Fitting a minibinder to an acetyltransferase family protein

This site on an acetyltransferase family protein asks a binder to handle two kinds of chemistry side by side. One helix displays proline, alanine and aromatic rings, a largely nonpolar surface bordered by arginine and histidine. Nearby, a glycine-rich loop runs into another helix, exposing polar backbone that needs hydrogen bonds from either water or a partner.

The target sequence is: MSIPSNPEDGTGSGDVRTVELAEDERRYVLLIDGERVGTTAYVDHGAQRVFVHTEIDMNQSGKGLGSTLVSGALADVRARGLRVVAICPFTAAYLRGHREYDDIVDPVTPRLKADLREAHLL

The starting binder, 90 residues long, is: SSAFYWNEEDERNWYYFLFLHQMLLRAAREGDEEAFEKFAEQLVELARKWLKALTPVFIDFLEDLREKVKDNPRMKELTEKALREVKALQ

Predicted starting complex, target first:
């Protein structure tokens, strides 16, 4: 477990939620009691971690899973001294509602999209 | 230091946004103009009722969609209408 998201809330009653980096898959994974319930995939472009795709178990809506996954991923990006770029609209919406990350957010530019398309990463 | 927090209603709206996104892209691929119009209207309604801070995300999606449907005059018109309506929320 590389990125615990809320260890104190799991005391004695509820699920245990963790966010792990699966670096070989280039995705962050949200686990509930050891089961994968969501992922957010990225590609690295220099010092930028570019988030491109997010999946959340749709049967788990209303449980804050998207926020747990994305906040865990962003905490890891910050800890690694990287920048975040949100091509994934899921992450883009989150960042608009969570201005505490503004210091590490880079804009999506046409050049970045072109570079990623030429590399077949979009 | 968090300025906002993401509640269960935001999570539901977030999943609905992803659903509408997928349905618009499917309708564009299939040339289904009636479905495209329906989902574009629902996307605009979601933009109106959800957080105003998210309006730029909706605009970015609609601008990308406009490029994808540029060769379908009806869908291009519907997308530009949606863009005008969402931009008016700024």
């Amino acid at each position: 477990m590389s990125i615990p998201s809320n260890p104190e809330d799991g005391t004695g009653s509820g699920d245990v939620r963790t966010v792990e980096l699966a670096e070989d898959e280039r995705r962050y994974v949200l686990l509930i009691d050891g089961e994968r319930v969501g992922t957010t995939a990225y590609v690295d472009h220099g010092a930028q971690r570019v988030f491109v795709h997010t999946e959340i178990d749709m049967n788990q809506s209303g449980k804050g899973l998207g926020s747990t996954l994305v906040s865990g991923a962003l905490a890891d990006v910050r800890a690694r001294g990287l920048r975040v770029v949100a091509i994934c609209p899921f992450t883009a919406a989150y960042l608009r509602g969570h201005r505490e990350y503004d210091d590490i957010v880079d804009p999506v530019t046409p050049r970045l999209k072109a570079d990623l398309r030429e590399a077949h990463l979009l | 230091s968090s300025a906002f927090y993401w509640n269960e209603e935001d999570e539901r709206n977030w999943y609905y946004f992803l659903f509408l996104h997928q349905m618009l892209l499917r309708a564009a691929r299939e040339g289904d103009e009636e479905a495209f119009e329906k989902f574009a209207e629902q996307l605009v309604e979601l933009a109106r009722k959800w957080l105003k801070a998210l309006t730029p995300v909706f605009i970015d999606f609609l601008e990308d969609l406009r490029e994808k449907v540029k060769d379908n005059p009806r869908m291009k018109e519907l997308t530009e209408k949606a863009l005008r309506e969402v931009k008016a929320l700024q």

Every structure and binding outcome here comes from computation, and none has been measured.

At the start, the binder's first helix sets W14, F17 and L18 against the region around target P89 and F90, and Y15 against target I56, M58 and S61. Binder loop residues F4 and W6, with L54, P56 and V57 of the third helix, cover more of the target between P89 and H98. Each round edits the running best, initially this design, and is compared with it. Edits always name binder residues.

Problem 1. Judge the E11K variant: does predicted binding to the target drop?

Solution. Yes, it drops. Binder E11, in the first helix, only grazes target G64 and S67, and the lysine variant cannot be placed with confidence. A target helix begins here, and helix starts generally favor negative charge, so the reversal may be unwelcome.

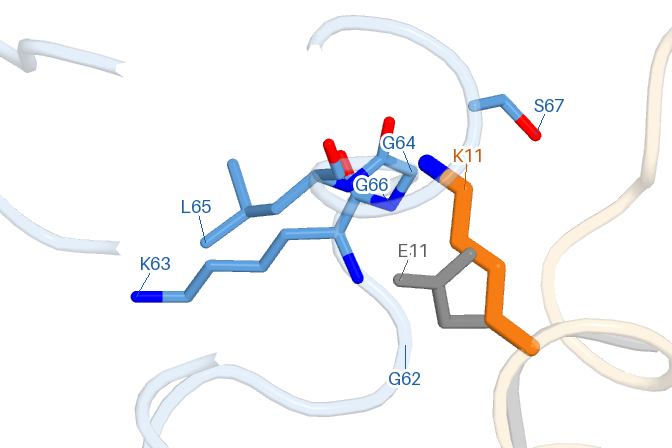
E11K overlaid on the earlier pose near target G64 to S67, with the old side chain gray, the new one orange and target residues blue. Throughout, dashed lines are the polar contacts of just the one model drawn; the text counts only contacts that most of the models share.

Problem 2. What does E8N do to the strength of the complex?

Solution. It is predicted to weaken it. Binder E8, in the first helix, has no lasting contact with the target, and the neutral asparagine yields no reliable pose. The contacts do not explain this loss.

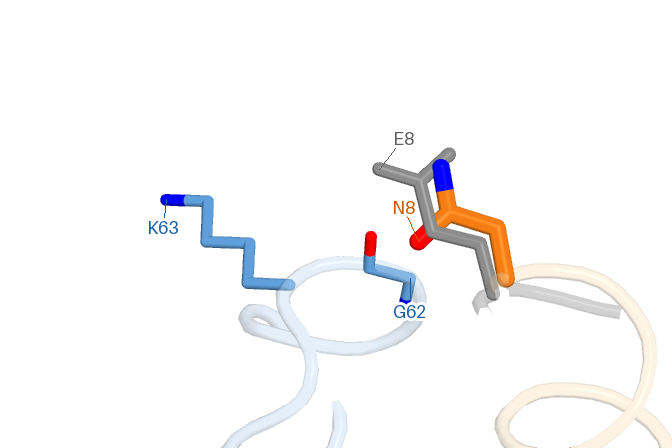
E8N overlaid on the earlier pose, beside target G62 and K63.

Problem 3. Determine whether binding rises after E11L.

Solution. No, predicted binding falls. Leucine puts a hydrocarbon where glutamate brushes target G64 and S67, and the binder's placement becomes uncertain. Since a positive and a nonpolar replacement both fare worse, the missing carboxylate is a plausible common cause.

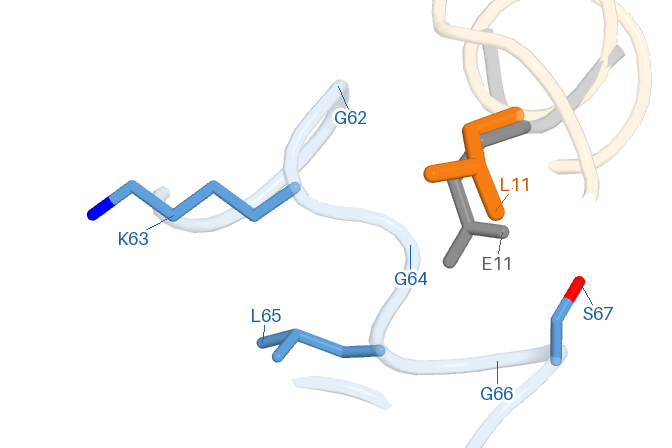
E11L superimposed on the earlier pose, along target G62 to S67.

Problem 4. Does the binder bind the target better with W14V+A53Y?

Solution. No, it is predicted to bind worse. Binder W14 lies against target G66, S67, V70, F90 and Y94 and hydrogen-bonds to the F90 backbone, while binder A53, in the third helix, just reaches target R96. The variant has no dependable pose. Valine may be too short, or tyrosine too bulky, but the round cannot separate them.

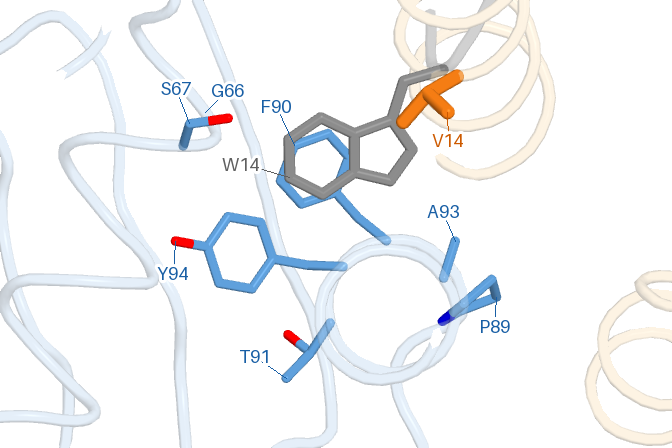
W14V among target G66, S67, F90, A93 and Y94.

Problem 5. Does W6V+P56W make the binder less effective at binding the target?

Solution. Yes, less effective in the prediction. Binder W6 rests on target A93, Y94 and H98, and binder P56 on target R96. One edit removes a broad ring from the loop and the other adds one to the third helix. No trustworthy pose results, and either could be responsible. The starting design remains the running best.

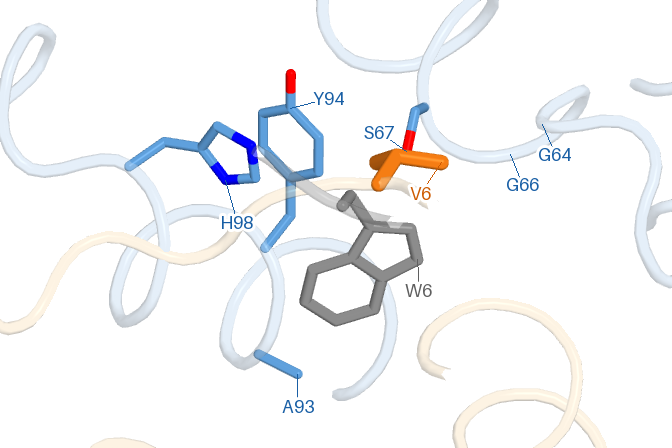
W6V overlaid on the earlier pose, near target A93, Y94 and H98.

Problem 6. Could you say whether Y15L is a favorable change for binding?

Solution. Yes, it is predicted to be favorable, and it is carried forward. Tyrosine touches target I56, M58 and S61, whereas leucine keeps only S61. Touching more residues is therefore not always better. The smaller side chain may let the first helix settle differently against the target.

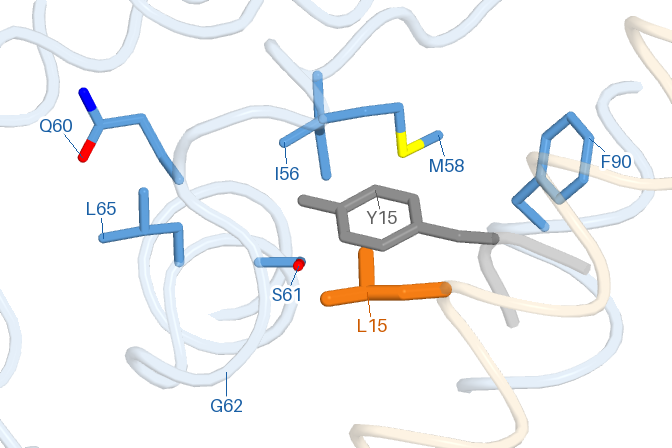
Y15L beside target I56, M58 and S61.

Problem 7. Judge the E11A variant: does binding to the target drop?

Solution. Yes, predicted binding drops sharply. In the running best, which now carries L15, binder E11 sits against target G64 and hydrogen-bonds to the backbone of G66 and S67 and to the S67 side chain. Alanine's methyl group can make none of these bonds, and no convincing pose emerges. The carboxylate probably satisfies backbone NH groups left unpaired at the start of the target helix.

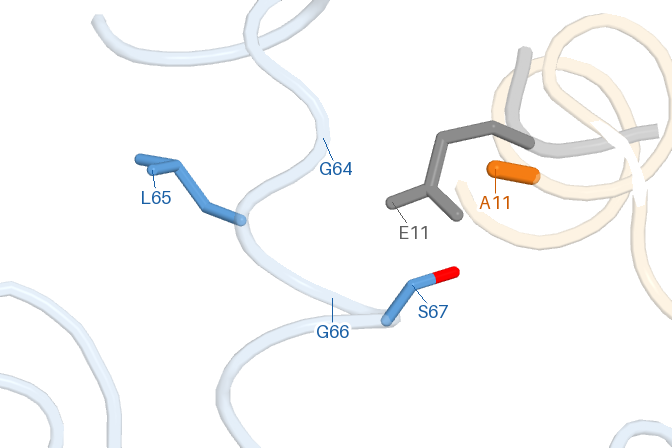
E11A superimposed on the earlier pose, facing target G64 to S67.

Problem 8. What does W6F+L15E do to the strength of the complex?

Solution. It strengthens the modelled complex, and both edits join the running best. Binder F6 keeps tryptophan's contacts with target A93, G97 and H98, gives up Y94, and adds a hydrogen bond between its own backbone and that of G97. Where binder L15 touches target S61, E15 instead meets G64 and bonds to the backbone of G66 and S67.

Binder E11 meanwhile gives up target G64 and the S67 side chain and bonds to H98. Binder Q22 gains a bond to the target I56 backbone and a contact with M58, which binder L18 releases. One glutamate seems to relieve the other at the helix start, though neither edit can be credited alone.

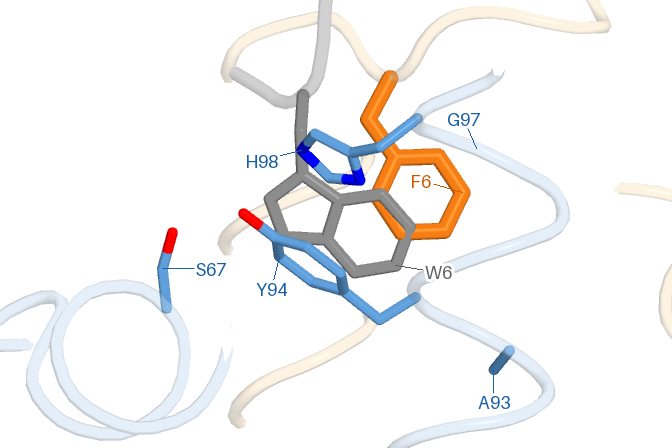
W6F with target A93, Y94, G97 and H98.

Problem 9. Determine whether binding rises after P56Q.

Solution. No, predicted binding stays about flat, and the edit is not kept. Binder P56 now only skims target R96, and glutamine finds no steady partner. Binder V57 also loses touch with that arginine, which suggests that these peripheral contacts contribute little.

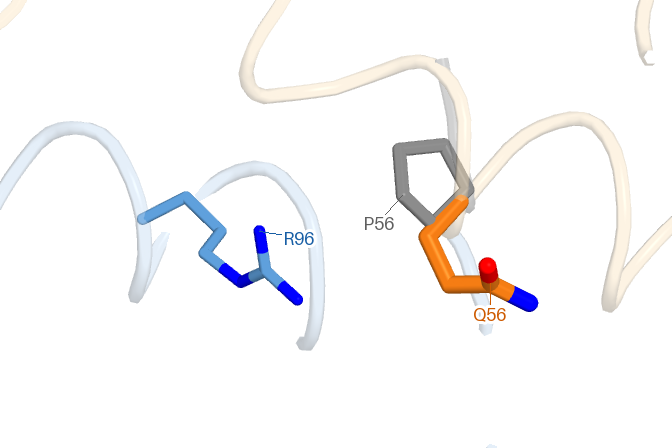
P56Q next to target R96.

Problem 10. Does the binder bind the target better with Q22K?

Solution. No, it is predicted to bind far worse. Binder Q22, in the first helix, bonds to the backbone of target I56, in a strand, and leans on M58. The lysine variant has no credible placement. An amide can both donate and accept hydrogen bonds, whereas lysine only donates and brings a charge, which may suit this strand poorly.

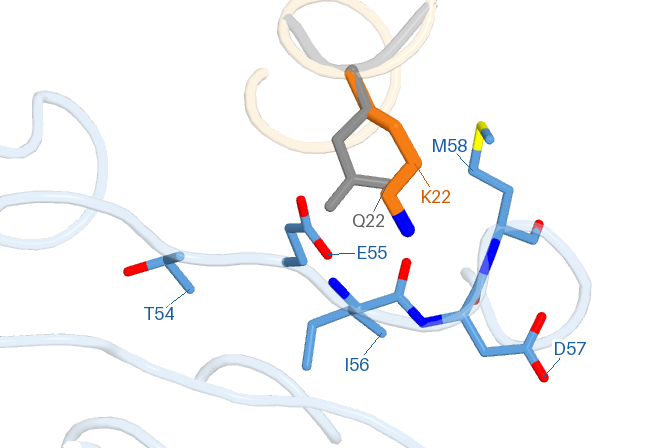
Q22K overlaid on the earlier pose, along target T54 to M58.

Problem 11. Does L54F render the binder less effective at binding the target?

Solution. Yes, it is computed to be much less effective. Both side chains reach from the third helix to target A93 and R96, but other contacts shift. Binder F6 trades target A93 for Y94, binder E11 trades target H98 for S67, and binder M23 loses target M58. The larger ring may push the binder out of its seating.

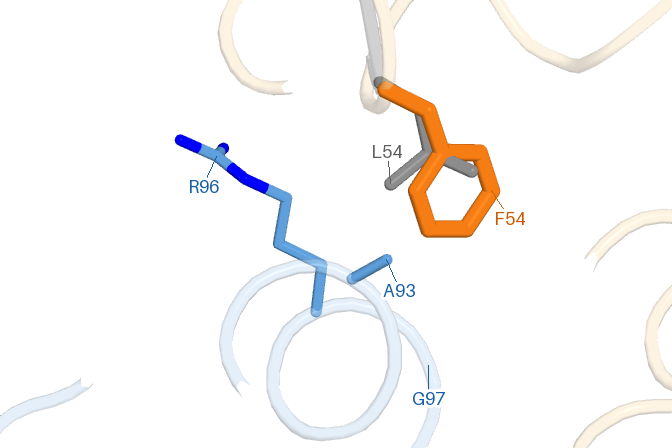
L54F against target A93, R96 and G97.

Problem 12. Would you call E11H+E15D a favorable change for binding?

Solution. No, the prediction is unfavorable. Binder H11 merely brushes target S67 and H98, losing glutamate's bond to H98. Binder D15 grazes target G62 and G64, without the backbone bonds to G66 and S67. Aspartate keeps the charge but is one carbon shorter, so reach may matter, although the two edits are not separated.

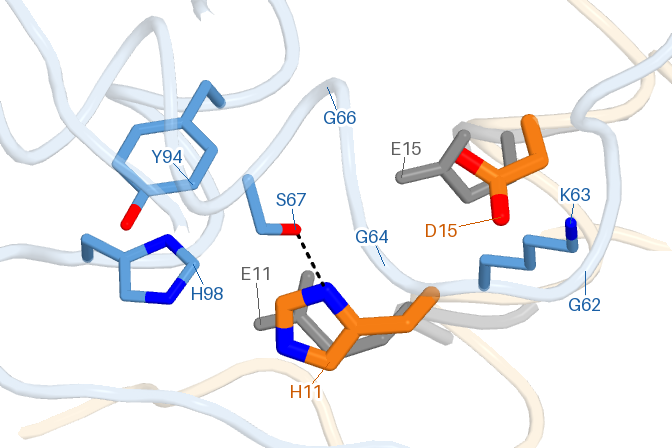
E11H+E15D near target G62, G64, G66, S67 and H98.

Problem 13. Judge the F17Y variant: does binding to the target drop?

Solution. Yes, computed binding drops steeply. Either ring, projecting from the first helix, lies on target P89 and F90, so the contacts alone give no explanation. One possibility is that the added hydroxyl loses its water in this nonpolar spot without gaining a partner.

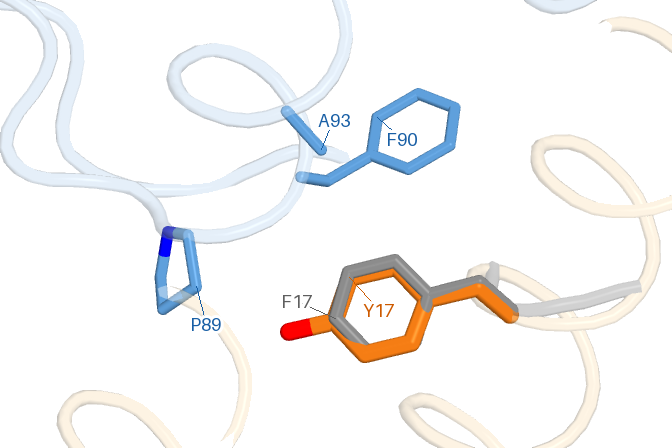
F17Y with target P89, F90 and A93.

Problem 14. What does E15D+Q22Y do to the strength of the complex?

Solution. It is expected to weaken it. Binder D15 holds none of glutamate's contacts with target G64, G66 and S67. Binder Y22 still meets target M58 but lacks the bond to the I56 backbone, and binder M23 slips off target M58. Two polar attachments disappear together, so their shares of the loss are unknown.

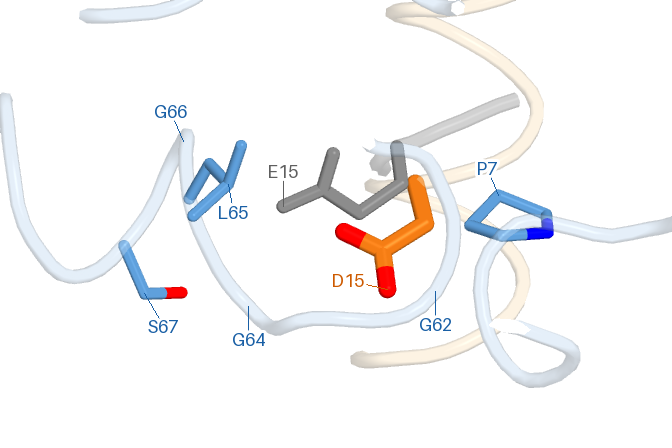
E15D beside target G62 and G64 to S67.

Problem 15. Determine whether binding rises after R26Q.

Solution. No, it holds roughly level in the prediction, and the running best keeps R26. This first-helix arginine rests on target M58, which glutamine scarcely reaches. Binder Q22 also loses its contact with that methionine, so some packing here appears dispensable.

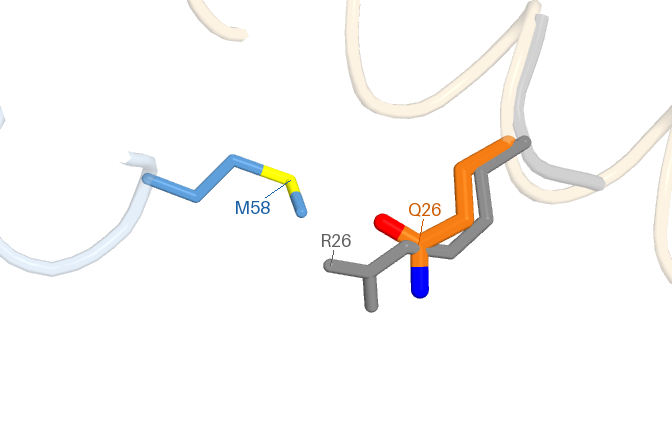
R26Q next to target M58.

Problem 16. Does the binder bind the target better with W14L?

Solution. Yes, it is predicted to bind far better, and the edit is kept. Leucine retains target F90, A93 and Y94, while shedding tryptophan's contacts with G66, S67 and V70 and its bond to the F90 backbone. Binder V57 gains target A92, binder E15 loses its bond to the target G66 backbone, and binder H21 leaves target F90.

These changes, mostly losses, do not readily explain the gain. Leucine may fit the nonpolar patch with less crowding. The shorter valine of round 4 may underfill it, but that edit comes with A53Y and in a different background.

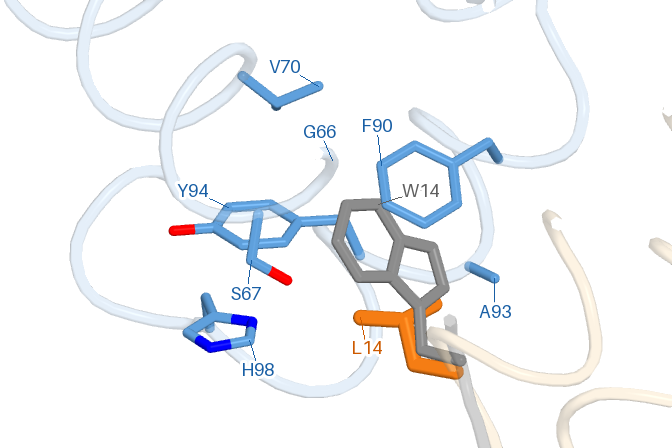
W14L among target G66, S67, V70, F90, A93 and Y94.

The best design overall carries W6F+W14L+Y15E relative to the start. It ranks far above the starting design, and its interface is predicted with confidence.

Its sequence is: SSAFYFNEEDERNLEYFLFLHQMLLRAAREGDEEAFEKFAEQLVELARKWLKALTPVFIDFLEDLREKVKDNPRMKELTEKALREVKALQ

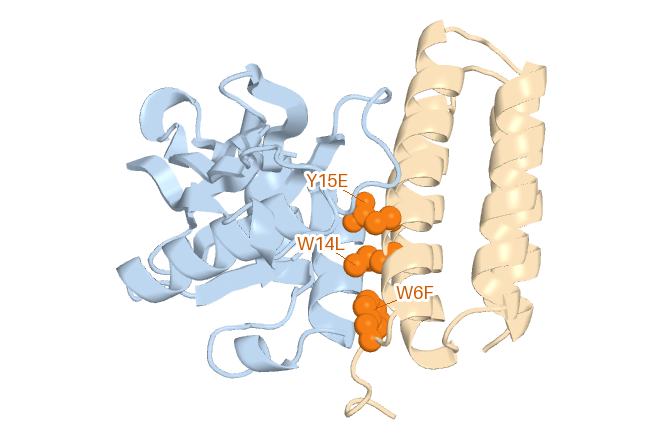
The whole final complex, with the target pale blue, the binder pale orange and side chains that differ from the start as orange spheres.

The predictions favor a nonpolar center of closely matched size. Binder L14, F17 and L18 gather around target F90, while binder L54, V57 and F61 together cover target P89, A92, A93 and R96. Leucine is preferred to tryptophan at binder position 14 and to phenylalanine at 54, and position 17 does much better without a hydroxyl. In the binder's loop, F6 lies against target A93, G97 and H98, though it is only tested together with E15.

Around that center, the predictions favor polar side chains with enough reach: binder Q22 for the target I56 backbone, and binder E11 for target H98. Glutamate also belongs to the best combination at binder position 15, although its hold on the target helix start is less evident in the final complex. Binder positions 26 and 56 tolerate glutamine. The changes to avoid are removing the carboxylate at binder position 11, placing lysine at 22, adding bulk or polarity to the nonpolar center and, less certainly, shortening 15 to aspartate.